Target, a PRC-barrel domain-containing protein from Eubacteriales: MTRFSRLRQKEVVNIMDGARLGVVCDLVIDESCGKICAIVVPGQLRFSVFFKGERDTVIPWQNIRKIGEDVVLVEADIGGIPNYRD
Starting nanobody, numbered sequentially from its first residue, as is the target: QVQLVESGGGLVQAGGSLRLSCAASGSIFRILLMGWYRQAPGKQRELVAAIVGGSDLLYADSVKGRFTLSRDNAKNTVYLQMNSLKPEDTAVYYCNVASGNNYWGQGTQVTVSS

Backbone model:
Amino acid sequence: MTRFSRLRQKEVVNIMDGARLGVVCDLVIDESCGKICAIVVPGQLRFSVFFKGERDTVIPWQNIRKIGEDVVLVEADIGGIPNYRD
Amino acid sequence: QVQLVESGGGLVQAGGSLRLSCAASGSIFRILLMGWYRQAPGKQRELVAAIVGGSDLLYADSVKGRFTLSRDNAKNTVYLQMNSLKPEDTAVYYCNVASGNNYWGQGTQVTVSS
């Protein structure tokens, strides 16, 4: 059990490569049932964040591997293959 | 800039043990994750064990109970004690430090013979 205020203090780290993605800033909620569908991490103004549409990175809840005391580990498939070019 | 020095790999018989170490030096701002990944030939790199944030330990299911990760915070060093080794543990083991940037070691070969 955790409060959103505590969740917002945690760094999000991609387990696939150890990359820091940022800090949780928002949630995506299915308002018809109150279910949390995703966490939102603020993006930087880069072309790779731009390809994810908006400024923010949306990580589906099912991709969260572990919520720790000060880090949230996620499985983020950045390009499907280990390819950080561009 | 961060430099990673790995040691402790080698050849061992099944059921044996090895201890890996990884020392991080340089301008380390804030360690978000420090631990070990491995990659067997023809397979994707996978997380083995890591210290996440200040104190959270994470192990791959395949190594739980056999591998123990520990840390010396004064030296920014992590150790991976690998017990009851199996041939499927054969891989190149890479140290990783996530802080502001993501740093990888050169890798150390672990080979477990049956």
Structures and outcomes alike are computed: each verdict below reflects how a structure prediction model scores the interface, and no experiment has confirmed any of them.

Trial 1. G54 sits in CDR2 of the binder and is replaced by arginine. Would you kindly tell me whether the G54R variant is a gain or a loss for binding, in your view?

Result: Seemingly a gain, by the model's prediction, so R54 joins the baseline. G54 has no steady partner on the target, while R54 makes light contact with the target's D70. The likely reason is charge: a positive side chain suits a spot beside an acidic residue. The contact is slim, so this explanation stays tentative.

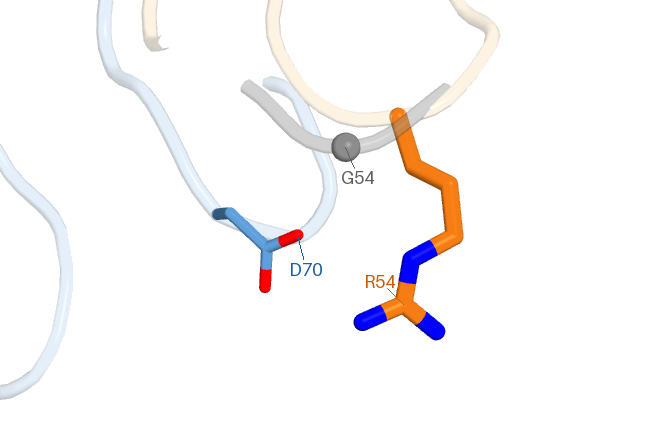
Close-up of G54R, with the old side chain in gray, the new one in orange and the target's D70 in blue. In every panel, a dashed line is a polar contact in that particular model; the text follows the consensus of the predictions, so the two can differ.

Trial 2. Next door in CDR2, the binder's G53 becomes methionine. Does G53M confer improved recognition of the target?

Result: No, predicted recognition worsens, and the baseline keeps G53. The glycine lies lightly against the target's V71. With M53 the model cannot settle on a reliable placement for the residue, so no dependable contact replaces the old one. One inference is that a long side chain fits poorly here, even an oily one near a valine.

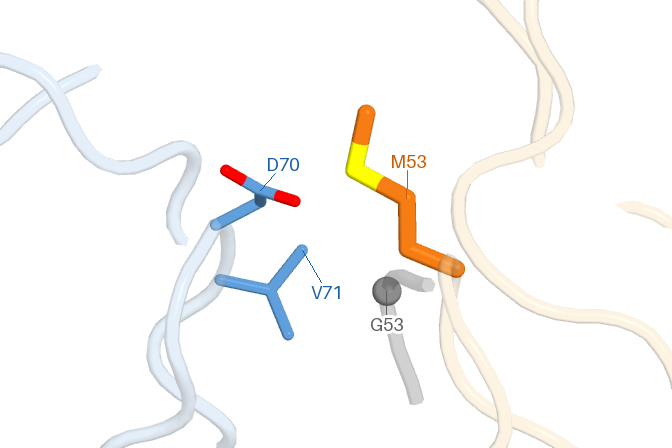
Close-up of G53M, with the target's D70 and V71 drawn.

Trial 3. The binder's N96, at the start of CDR3, becomes glutamate. How would you describe the impact of N96E on binding?

Result: Negligible, most likely, as the model sees it, and the baseline stays as it is. Both N96 and E96 only graze the target's D17 and G18. Around them, the binder's Y37 gains contact with D17, and N102 trades its contact with G18 for a hydrogen bond to that residue's backbone. These small exchanges are consistent with a result that hardly moves.

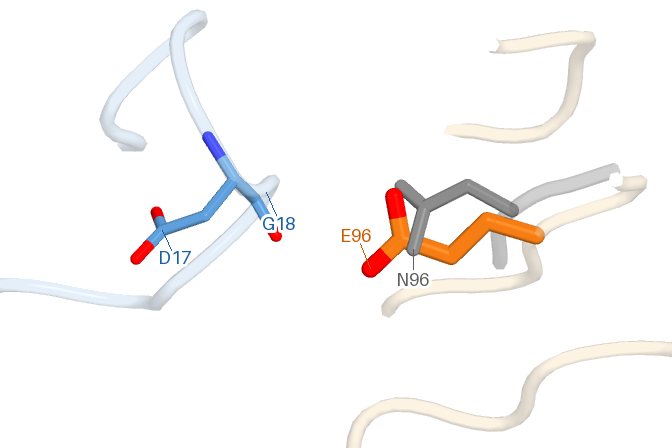
Close-up of N96E, with the target's D17 and G18 drawn.

Trial 4. The binder's D56, in CDR2, becomes glutamate, which is one carbon longer and carries the same charge. How would you characterise the impact of D56E on the bound state?

Result: The bound state is unaltered, as far as the prediction can tell, and D56 remains in the baseline. D56 rests against the target's K66 and hydrogen-bonds to the backbone of E69. E56 keeps both interactions and adds contact with G68. Keeping the acid probably matters more here than its exact length.

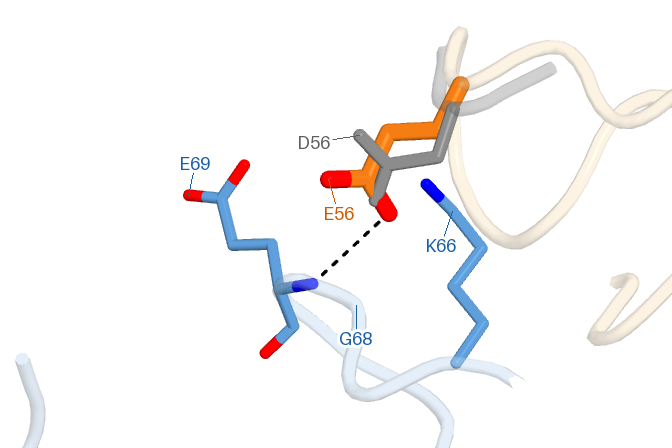
Close-up of D56E, with the target's K66, G68 and E69 drawn.

Trial 5. The binder's G53 is swapped again, this time for asparagine, which is smaller than methionine and polar. True or false: G53N makes the binder a weaker binder of the target.

Result: True, it becomes weaker in the model's estimate, and G53 stays. The glycine's light contact with the target's V71 again gives way to a residue the model cannot place with confidence. Since an oily and a polar replacement both fare worse, the simplest inference is that a side chain of any real size is unwelcome here.

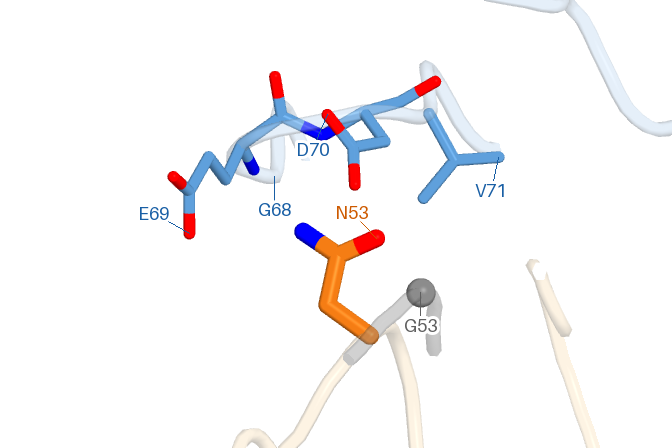
Close-up of G53N, with the target's G68, E69, D70 and V71 drawn.

Trial 6. The binder's V52, in CDR2, becomes phenylalanine. Would you kindly tell me whether the V52F variant is a gain or a loss for binding, in your view?

Result: Seemingly a gain, again only as predicted, and F52 enters the baseline. V52 lies against the target's V71 and L73. F52 keeps both and reaches K66 and G68 as well. Nearby, the backbone of L57 forms a hydrogen bond to K66 and L58 now meets R65, while D56 gives up its contact with K66. A larger, aromatic surface probably covers this greasy patch better.

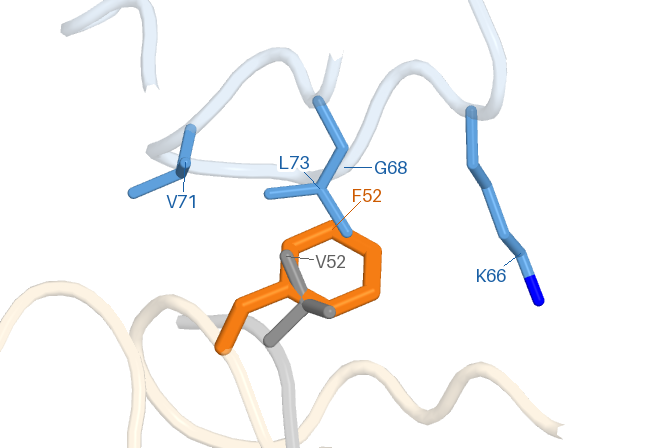
Close-up of V52F, with the target's K66, G68, V71 and L73 drawn.

Trial 7. The binder's S99, in CDR3, becomes threonine, a gain of one methyl group. Does S99T confer improved recognition of the target?

Result: No; recognition is unaffected, according to the model, and S99 is kept. The serine only skims the target's R20, and T99 has no steady partner at all. Losing so faint a contact would be expected to cost little, which fits the outcome.

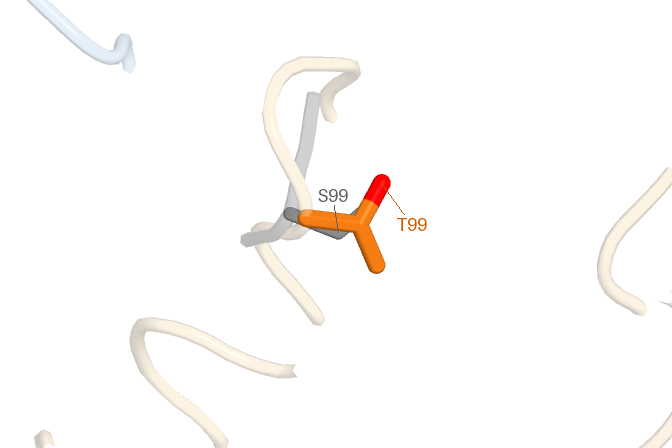
Close-up of S99T, with no target residue close enough to be drawn.

Trial 8. One position earlier in CDR3, the binder's A98 becomes threonine. How would you describe the impact of A98T on binding?

Result: Positive, most likely, on the model's evidence, and T98 joins the baseline. A98 has only slight contact with the target's V13 and G18. T98 sits firmly against V13 and R20, and its side chain hydrogen-bonds to the backbone of G18. The added hydroxyl, which alanine lacks, is a plausible source of the improvement.

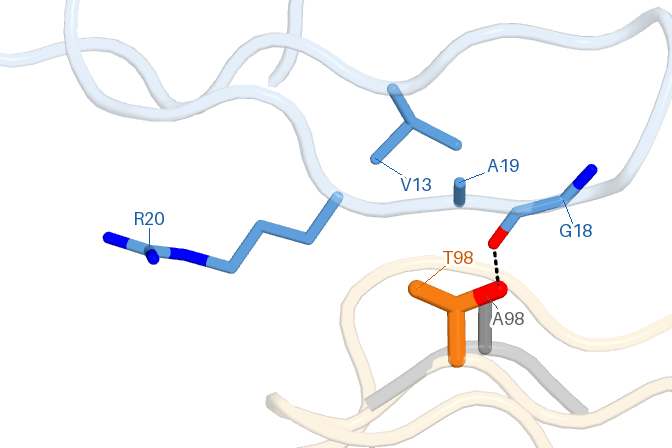
Close-up of A98T, with the target's V13, G18, A19 and R20 drawn.

Trial 9. The binder's G53 now becomes glutamate, a charged side chain. How would you characterise the impact of G53E on the bound state?

Result: The bound state is destabilised, in the prediction, and the baseline keeps its glycine. G53 touches the target's D70 and V71 lightly. E53 does more: it meets G68 and E69 and hydrogen-bonds to the backbone of E69, D70 and V71. Yet it also brings a negative charge close to E69 and D70, and D56 loses its hydrogen bond to the backbone of E69. Repulsion between like charges probably outweighs the new contacts.

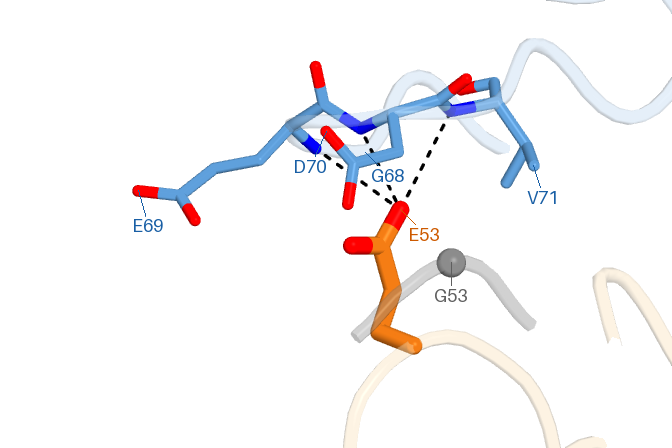
Close-up of G53E, with the target's G68, E69, D70 and V71 drawn.

Trial 10. The binder's L33, in CDR1, becomes phenylalanine. True or false: L33F makes the binder a weaker binder of the target.

Result: False; its predicted binding barely shifts, and L33 stays. L33 lightly touches the target's V13, I15 and L73, whereas F33 settles more fully against V13 and L73. In exchange, the binder's L32 and T98 both lose their contact with V13. The new ring may simply take over surface its neighbours were already covering.

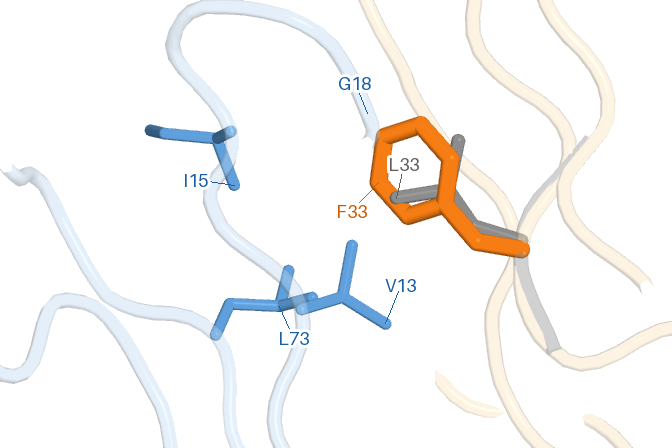
Close-up of L33F, with the target's V13, I15, G18 and L73 drawn.

Trial 11. The binder's D56 becomes histidine, which gives up the acid. Would you kindly tell me whether the D56H variant is a gain or a loss for binding, in your view?

Result: Seemingly a loss, if the model is right, and D56 is retained. In the current baseline, D56 lies against the target's G68 and hydrogen-bonds to the backbone of E69. H56 instead hydrogen-bonds to E69 itself and loses contact with G68. The backbone hydrogen bond from L57 to K66 also disappears. Glutamate kept the negative charge and was tolerated, so loss of that charge near K66 is a reasonable suspect.

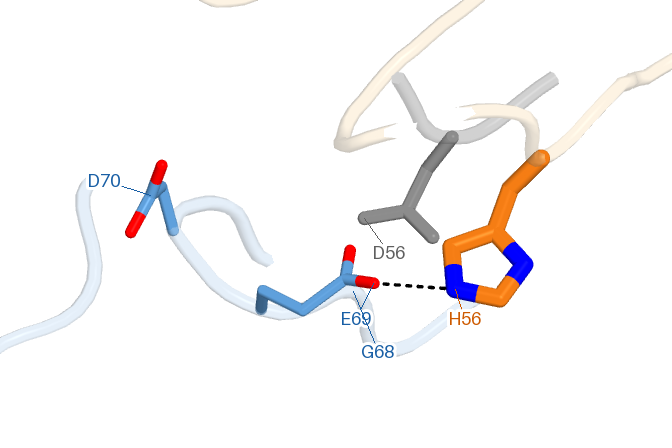
Close-up of D56H, with the target's G68, E69 and D70 drawn.

Trial 12. The binder's F52 becomes glutamate, exchanging an aromatic ring for a charge. Does F52E confer improved recognition of the target?

Result: No, recognition worsens in the prediction, and F52 stays in the baseline. F52 covers the target's K66, G68, V71 and L73. E52 keeps G68 and V71, adds E69, and hydrogen-bonds to the backbone of E69, D70 and V71, but it loses K66 and L73 and places its charge near that of D70. A negative side chain appears to suit this partly oily, partly acidic surface poorly, despite the extra hydrogen bonds.

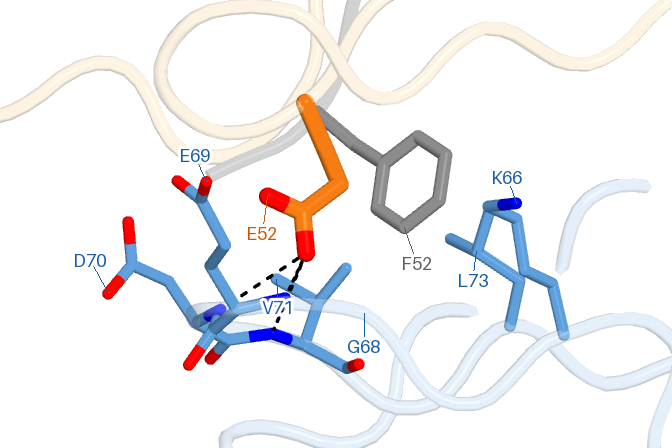
Close-up of F52E, with the target's K66, G68, E69, D70, V71 and L73 drawn.

Trial 13. The binder's N96 is swapped for glutamate once more, now in a baseline that also carries F52 and T98. How would you describe the impact of N96E on binding?

Result: Positive, most likely, in this computed setting, and E96 joins the baseline. The residue itself hardly changes its dealings with the target: N96 and E96 both make only slight contact with G18. Elsewhere L33 gains contact with L73, and T98 loses R20. These contacts do not clearly explain the gain, nor why the same swap made no difference earlier; the changed surroundings may matter.

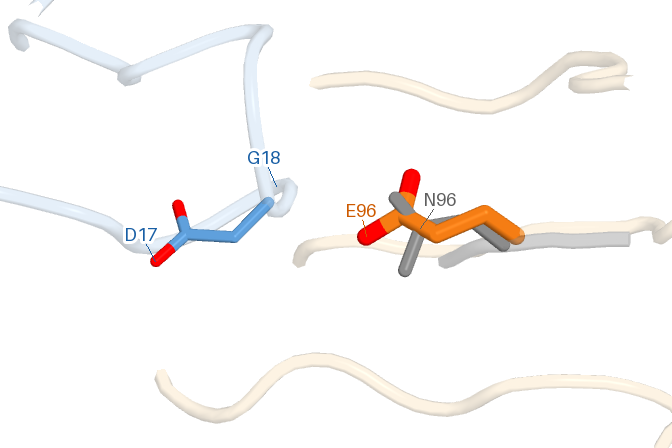
Close-up of N96E, with the target's D17 and G18 drawn.

Trial 14. The binder's T98 becomes valine, which is similar in size but has no hydroxyl. How would you characterise the impact of T98V on the bound state?

Result: The bound state is destabilised, the model suggests, and T98 is kept. T98 lies against the target's V13 and hydrogen-bonds to the backbone of G18. V98 still touches both residues but cannot make that hydrogen bond, and W104 loses its contact with D17. Because the two side chains are so alike in size, the missing hydroxyl is the likeliest cause.

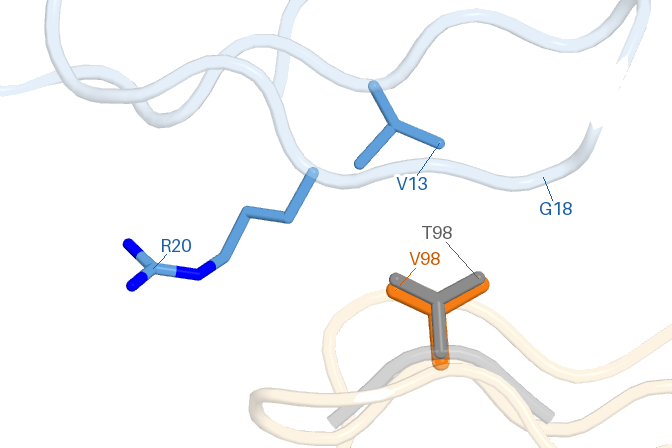
Close-up of T98V, with the target's V13, G18 and R20 drawn.

Trial 15. The binder's L58, in CDR2, becomes glycine, which removes the side chain. True or false: L58G makes the binder a weaker binder of the target.

Result: True, it becomes weaker as modelled, and L58 remains. The leucine lies against the target's R65 and L73. G58 has only a faint contact with K66, and L33 loses L73 as well. The loss of oily surface beside L73 probably accounts for the setback.

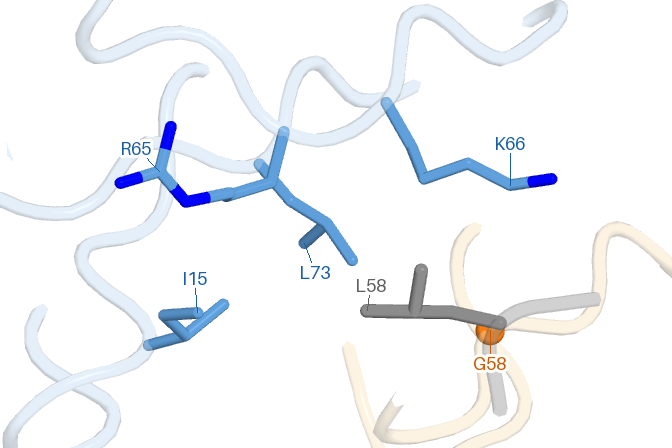
Close-up of L58G, with the target's I15, R65, K66 and L73 drawn.

Trial 16. The binder's L58 becomes phenylalanine, which is bulkier but still oily. Would you kindly tell me whether the L58F variant is a gain or a loss for binding, in your view?

Result: Seemingly neither; a wash, by the model's reckoning, and the baseline is unchanged. F58 keeps the contact with the target's L73 but gives up R65, while Y37 gains a hydrogen bond to the backbone of G18. Both side chains offer oily surface to L73, which may be why they come out level.

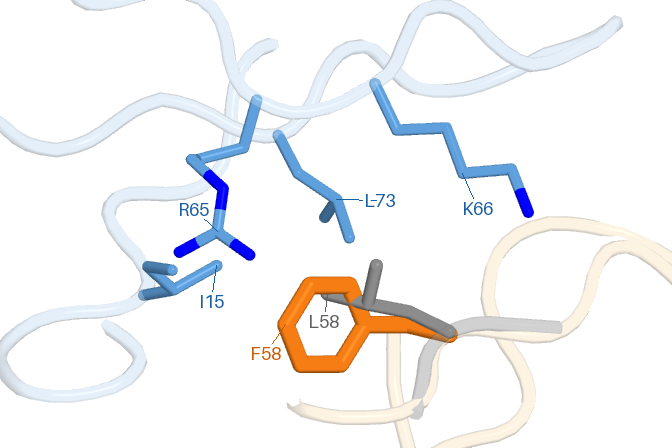
Close-up of L58F, with the target's I15, R65, K66 and L73 drawn.

Which design stands best at the end? It is the one carrying G54R, V52F, A98T and N96E together. It is predicted to be far better than the start, though the model is only moderately confident in its interface.

Best design: QVQLVESGGGLVQAGGSLRLSCAASGSIFRILLMGWYRQAPGKQRELVAAIFGRSDLLYADSVKGRFTLSRDNAKNTVYLQMNSLKPEDTAVYYCEVTSGNNYWGQGTQVTVSS

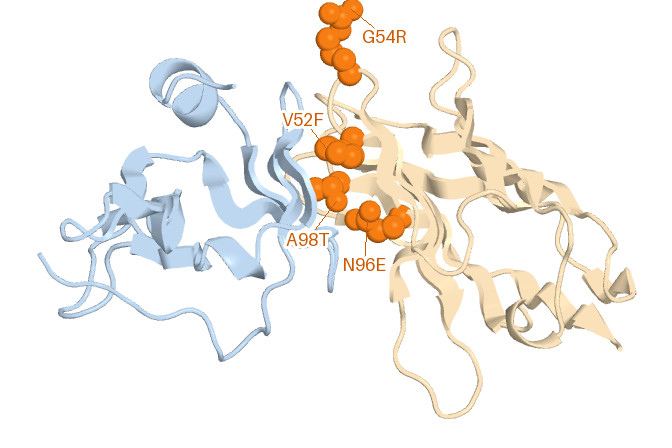
The whole final complex, with the target in pale blue, the binder in pale orange and the side chains that differ from the start as orange spheres.

What does this target want from a binder? The predictions favor an oily CDR2 surface over the target's V71 and L73. Position 52 does best with a large aromatic residue and poorly with an acid. Position 58 needs an oily side chain, with leucine and phenylalanine about equal and glycine worse. Position 56 should stay acidic: aspartate and glutamate perform alike, while histidine falls behind.

Position 53 should remain glycine, since methionine, asparagine and glutamate are all predicted to weaken binding. Position 54 favors arginine over glycine, plausibly because of D70. Extra negative charge close to E69 and D70 is best avoided, even when it brings new hydrogen bonds.

In CDR3, position 98 wants a side chain of threonine's size with a hydroxyl to reach the backbone of G18; alanine and valine both do less well. Glutamate at position 96 is a more cautious recommendation, helping in one baseline and not in another, for reasons the contacts leave open. Positions 33 and 99 look tolerant of the single swap tried at each.

The binder's R30, which forms a salt bridge with the target's E11, and N102, which hydrogen-bonds to the backbone of D17, also appear in the final interface. Neither was swapped, so keeping them is sensible, but their importance is untested even by computation.